Reading a minibinder's interface with a VOC family protein

The starting design is a 69-residue minibinder that lays its first helix across the strands of its target, a VOC family protein from Chloroflexota, while its second helix meets a neighbouring loop. Every structure here is modelled, and each effect on binding comes from computation rather than experiment.

Target sequence: MTIENRNAQTIGVSMEGLTLRVADVERSLAFYKMIPGVEEIVHRPGEFALLSVGKGLVGLLKYGATHVEFGTSDVDGLYQHLQEVGFPVEGAPSQKPWGEYTFTVHDPDGHVLEFDDSHGV

Starting design: SEEEEELIEKREEYIDAFNLRIMRYVRFSRSGDLKSAAKAIKALAILENLIDLLEEAIEELEEEDEDDQ

Folding the sequences together gives this model.
Amino acid sequence: MTIENRNAQTIGVSMEGLTLRVADVERSLAFYKMIPGVEEIVHRPGEFALLSVGKGLVGLLKYGATHVEFGTSDVDGLYQHLQEVGFPVEGAPSQKPWGEYTFTVHDPDGHVLEFDDSHGV
Amino acid sequence: SEEEEELIEKREEYIDAFNLRIMRYVRFSRSGDLKSAAKAIKALAILENLIDLLEEAIEELEEEDEDDQ
């Protein structure tokens, strides 16, 4: 079987967010704020914090898993392409109760990768 | 109880989704994509309502357990 990757160059994927699972949000927040230029944007005590470093954003999350968010304008096309090249997809794209169309997978270390319609949010 | 545990797990799922949409809102607001920022705000509002409903259901189950004492 010839491997053909014709759609990879036409399906844009961008990394849009990184949220680190941490054991203690306030401890991690204090640690990162020692770095010059790090600003606290949001703080939900015990659950979540959002940090800014220049143009970069990093989330800190107590519950759940480390989460990487990817955006694409063609969620269905991306999912189908990943299936065709043998990527281990899990559940098909679905409409979420909050109005987004996404699919997720777990990487080999249990990190969550979410692929969503960044142009149709 | 199994019912209470399922509600708690779903609440945690929606809180995760809520926190991730906070990041989306901030990103789109800073980039000037106000249409996407507005969509993120709508998602946050929906998730807040879902979380509130789950919290009320959990509290009702906890109150029933206390009344059985």

On the binder's first helix, Ile22, Met23 and Val26 cover a hydrophobic patch that includes target Phe48, Leu50 and Leu57, while Arg21, Arg24 and Arg27 face target glutamates and an aspartate. Binder Tyr14 and Ala17, with Ala43, Ile46 and Leu47 from the second helix, gather around target Trp98. Each candidate is compared with the parent, the best design so far. Substitutions are always in the binder, and residues belong to it unless called the target's.

What does p.Arg21Leu/p.Leu47Phe do to the binder's affinity for the target? Prediction: it lowers it sharply. In the parent, Arg21 forms salt bridges with target Glu100 and Glu114, and Leu47 rests against target Trp98. The candidate cannot be placed on the target with confidence. Leucine may be unwelcome among carboxylates, or phenylalanine may crowd the tryptophan; the two effects cannot be separated.

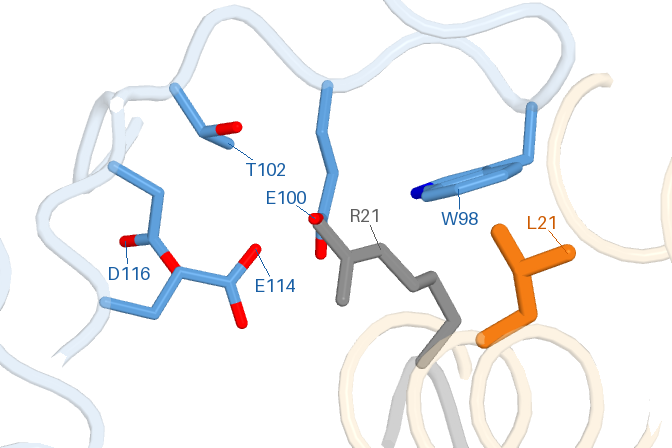
The p.Arg21Leu site near target Glu100, Glu114 and Asp116, with the old side chain gray, the new one orange and target residues blue. Here and below, any dashes link polar atoms that lie close in one sampled model; the discussion ignores those that don't recur across predictions.

Is p.Arg21Lys/p.Phe28Leu an improvement over the parent for binding the target? Prediction: no, it is on par. Lys21 keeps the bridge to target Glu100 and exchanges target Glu114 for Asp116, while Arg24 gives up its bridges to target Glu100 and Asp116. Neither residue at position 28 makes steady contact. The charges seem simply to redistribute over the acidic patch.

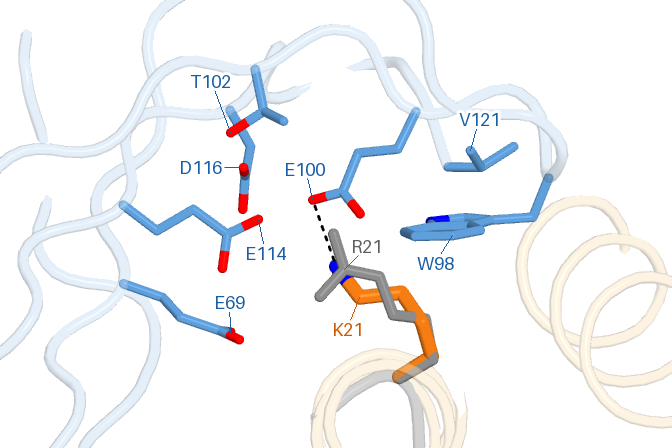
The p.Arg21Lys site with target Glu100, Glu114 and Asp116.

Is binding preserved in p.Leu20Thr/p.Arg27Ile? Prediction: yes, essentially preserved. Leu20 touches target Thr19 and His67; threonine keeps the first, leaves the second and hydrogen-bonds to target Glu69. Ile27 gives up arginine's salt bridge and backbone hydrogen bond with target Glu16 and leans on target Leu57 instead. Gains and losses may cancel, and the parent stays.

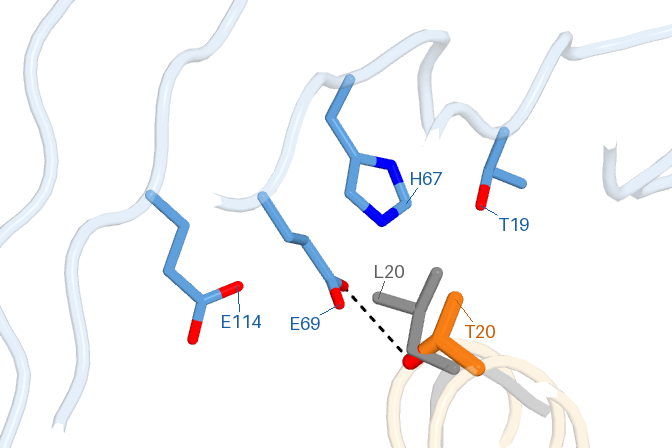
The p.Leu20Thr site with target Thr19, His67 and Glu69.

Should p.Arg21Asn be considered a gain-of-binding variant? Prediction: no, binding is neutral. A hydrogen bond to target Glu100 replaces the salt bridges to target Glu100 and Glu114. Because this substitution comes alone, it suggests that a polar side chain is enough here, even without a charge.

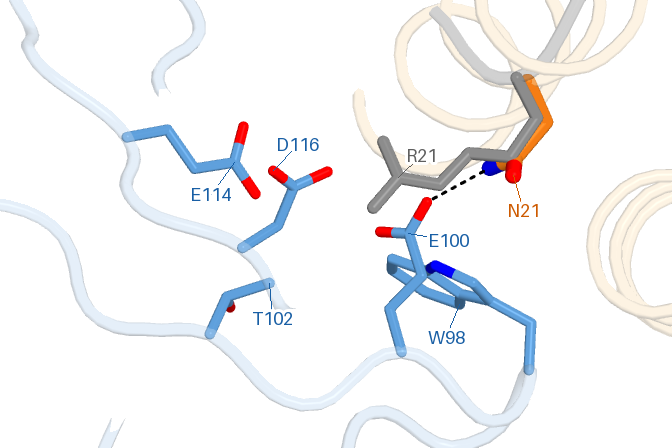
The p.Arg21Asn site with target Trp98, Glu100 and Glu114.

What does p.Asp16Gly do to affinity? Prediction: nothing meaningful. Asp16 only grazes target Leu61, Tyr63 and Gly64, and glycine makes no lasting contact, so there is probably little to lose.

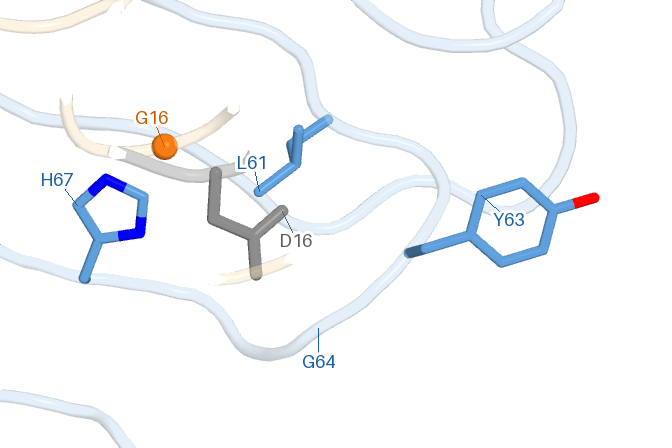
The p.Asp16Gly site with target Leu61, Tyr63 and Gly64.

Does p.Ala40Asp bind better than the parent? Prediction: no, it is a step backward. Ala40, on the second helix, has no steady partner, but aspartate puts a negative charge close to target Glu100. Met23 also loses target Val58, and Arg30 its hydrogen bond to the backbone of target Gly54. Repulsion is the likely cause: a position can matter without touching the target.

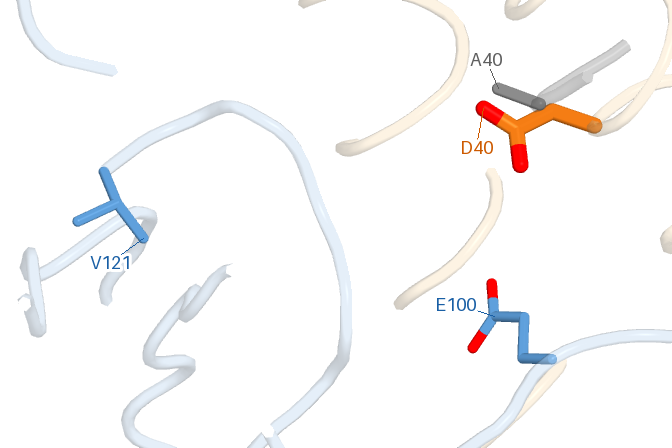
The p.Ala40Asp site with target Glu100 and Val121.

Is binding preserved in p.Leu20Tyr/p.Leu47Met? Prediction: no, it is reduced. Tyr20 retains target His67 but loses target Thr19, while Met47 meets target Trp98 as leucine does. The aromatic ring may fit poorly against the strands, though methionine could share the blame.

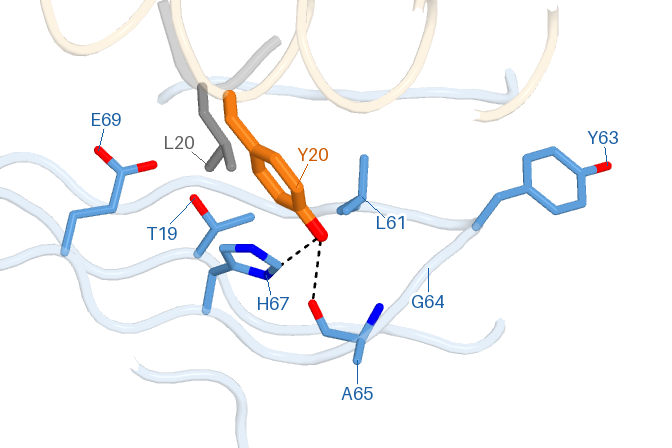
The p.Leu20Tyr site with target Thr19, Leu61, His67 and Glu69.

Should p.Phe18Arg/p.Arg24Lys count as a gain-of-binding variant? Prediction: yes, it gains binding. Like phenylalanine, Arg18 lies against target Arg44, now with like charges close together, but it adds a salt bridge to target Glu47. Lys24 keeps arginine's bridges to target Glu16, Glu69, Glu100 and Asp116. Nearby, Ile15 and Asp16 settle against target Tyr63, although a few contacts elsewhere lapse. The new bridge is a plausible contributor, but neither substitution is tested alone. This candidate becomes the parent.

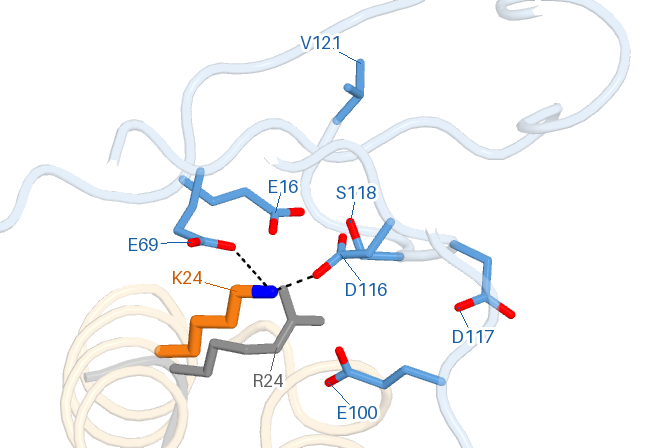
The p.Arg24Lys site with target Glu16, Glu69, Glu100 and Asp116.

What does p.Arg27His/p.Ala43Phe do to affinity? Prediction: it raises it. In this parent, Arg27 hydrogen-bonds to the backbone of target Met15 and Glu16 and touches target Leu57; histidine merely rests against target Glu16. Ala43 reaches only target Trp98, whereas phenylalanine spreads over target Trp98, Gly99 and Glu100. Tyr14 also gains target Pro97, and Arg21 target Trp98. Fuller coverage of this loop may outweigh the lost hydrogen bonds. Both substitutions are carried forward.

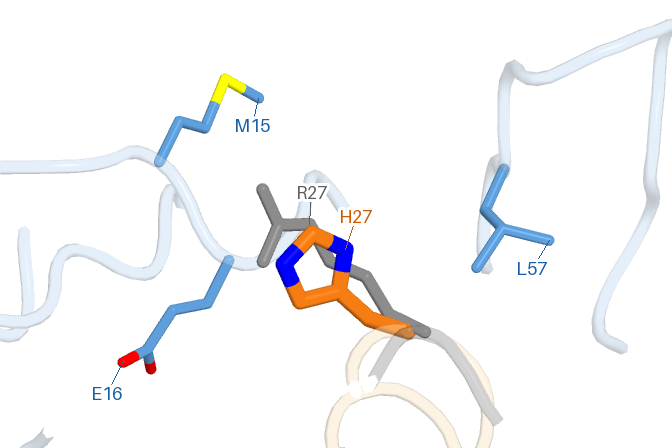
The p.Arg27His site with target Met15, Glu16 and Leu57.

Is p.Ala17Val/p.Phe28Tyr an improvement in binding? Prediction: no, it is a large step backward. Val17 still touches target Trp98. Phe28 by now lies against target Glu16 and Ser118, and tyrosine adds hydrogen bonds to both. Ile15 loses target Glu47 and Tyr63, but the contacts hardly explain so large a drop. Perhaps branched valine is too bulky beside the tryptophan.

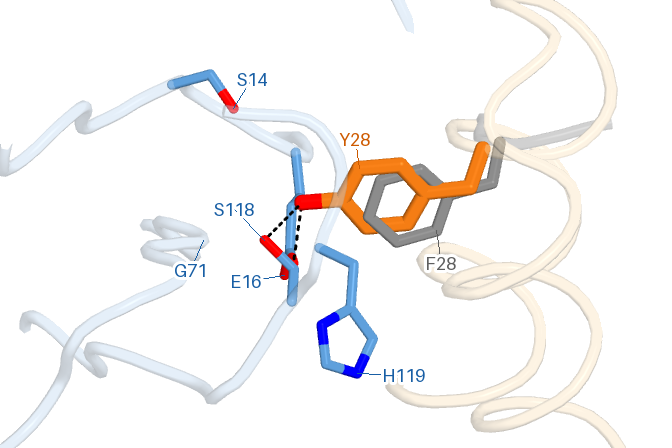
The p.Phe28Tyr site with target Glu16, Ser118 and His119.

Is binding preserved in p.Phe43Val? Prediction: no, it is reduced. Valine still reaches target Trp98 and Glu100 but no longer Gly99, and the contacts of Tyr14 with target Pro97 and Arg21 with target Trp98 disappear. This lone substitution shows the ring's modelled value, and suggests that Phe43 contributes to the preceding gain.

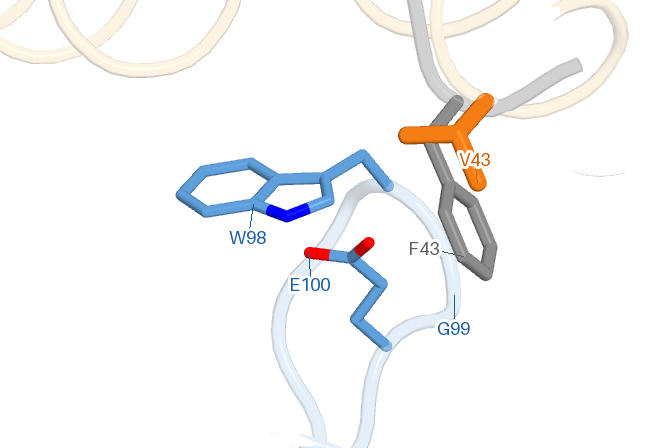
The p.Phe43Val site with target Trp98, Gly99 and Glu100.

Should p.Leu20Ile be considered a gain-of-binding variant? Prediction: yes, it gains binding. Leu20 in this parent touches target Thr19, Leu61, His67 and Glu69, and isoleucine keeps all but Thr19. The contacts alone do not account for the gain; branching nearer the backbone may give a snugger fit. This candidate is the new parent.

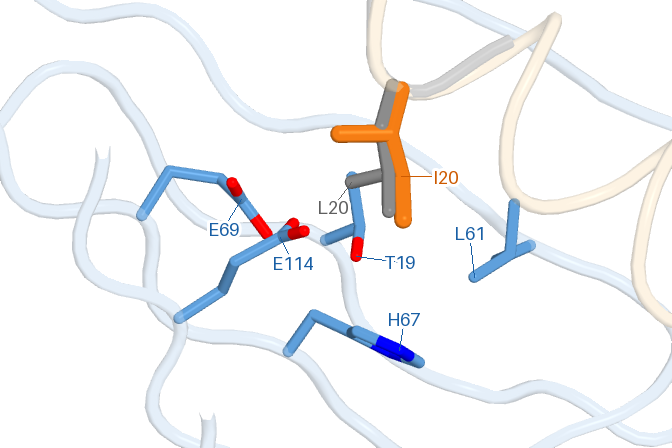
The p.Leu20Ile site with target Thr19, Leu61, His67 and Glu69.

What does p.Ala17Val/p.Asn19Glu do to affinity? Prediction: it lowers it greatly. The binder adopts a different pose, in which Val17 still meets target Trp98 and Glu19 pairs with target Arg44, replacing asparagine's contact with target Phe48. Val17 has now appeared in two steep losses, which casts suspicion on it without isolating it.

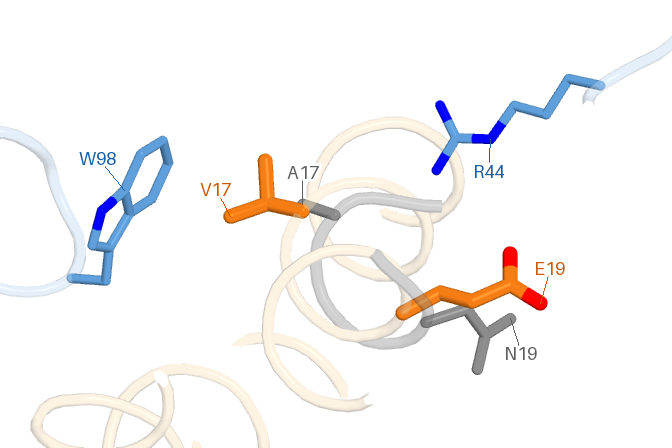
The p.Ala17Val/p.Asn19Glu sites with target Arg44 and Trp98, the old binder overlaid on the new pose.

Does p.Asn19Leu/p.His27Asn improve on the parent's binding? Prediction: no, it falls far behind. The parent's Asn19 sits against target Phe48 and its His27 against target Glu16, but the candidate has no reliable placement, leaving no contacts to compare. Position 27 has accommodated quite different side chains, so position 19 is the likelier, though unproven, source of trouble.

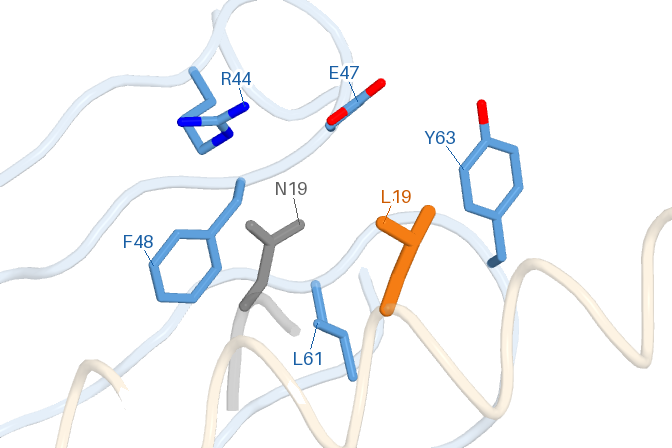
The p.Asn19Leu site with target Arg44, Phe48 and Leu61, the candidate overlaid on the parent's pose.

Is binding preserved in p.Asp33Ile/p.Glu48Gln? Prediction: yes, essentially preserved. Asp33, in the binder's loop, just brushes target His119 and Gly120, and isoleucine finds no steady partner. Glu48 forms a salt bridge with target Arg44, which glutamine scarcely reaches. That bridge appears dispensable, and the parent stays.

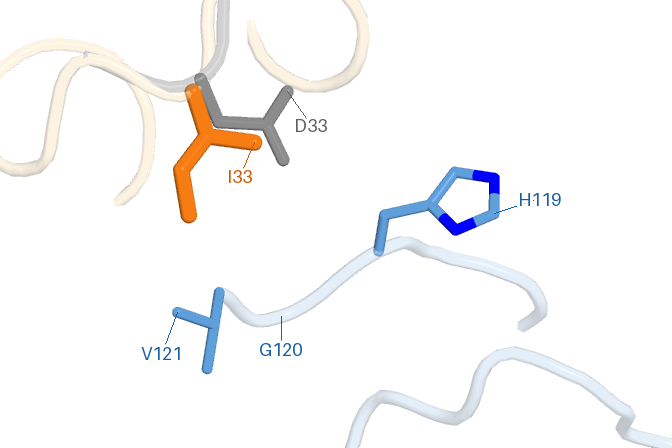
The p.Asp33Ile site with target His119, Gly120 and Val121.

Should p.Ile46Val count as a gain-of-binding variant? Prediction: no, binding is neutral. The shorter side chain still touches target Trp98, and Ser36 picks up a hydrogen bond to the backbone of target Ser118. Either branched hydrophobic residue seems to serve, and the parent is retained.

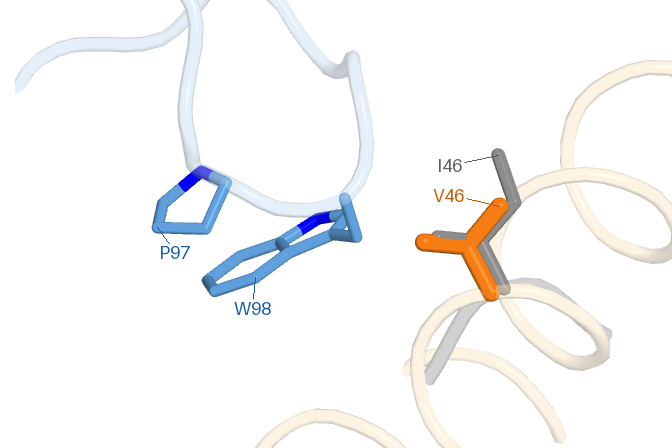
The p.Ile46Val site with target Pro97 and Trp98.

The best design overall is p.Phe18Arg/p.Leu20Ile/p.Arg24Lys/p.Arg27His/p.Ala43Phe. It is predicted to bind far better than the starting design, through a confidently modelled interface.

Final design: SEEEEELIEKREEYIDARNIRIMKYVHFSRSGDLKSAAKAIKFLAILENLIDLLEEAIEELEEEDEDDQ

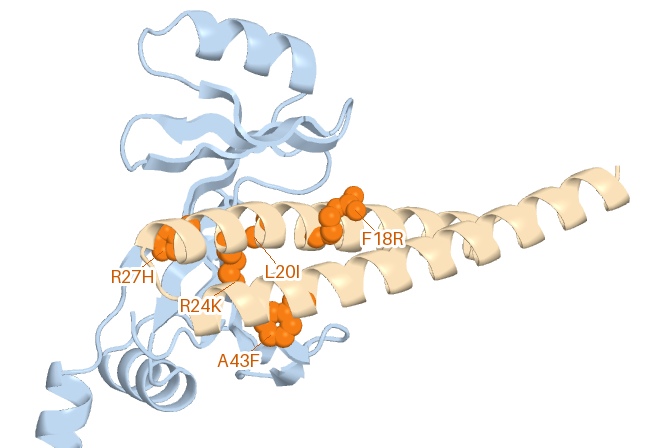
The whole final complex, with the target pale blue, the binder pale orange and side chains that differ from the start as orange spheres.

For this target, the predictions favor enclosing its Trp98 loop with hydrophobic side chains: phenylalanine over valine at binder position 43, isoleucine or valine at 46, and the original Tyr14, Ala17 and Leu47. Along the strands they favor isoleucine at 20, beside Ile22, Met23 and Val26, which cover the hydrophobic patch but are never varied. Facing the target's acidic cluster, the better designs keep a positive charge at 24 and a polar residue at 21, which need not be charged. Arg18, paired with target Glu47, accompanies a predicted gain, while positions 16, 27, 33 and 48 look tolerant.

The predictions argue against a negative charge at position 40, near target Glu100. More tentatively, since these come only in pairs, they discourage valine at 17, replacing Asn19, tyrosine at 20 or 28, leucine at 21, and phenylalanine or methionine at 47. Added hydrogen bonds and salt bridges do not reliably raise predicted affinity here, and how a side chain fits appears to matter at least as much.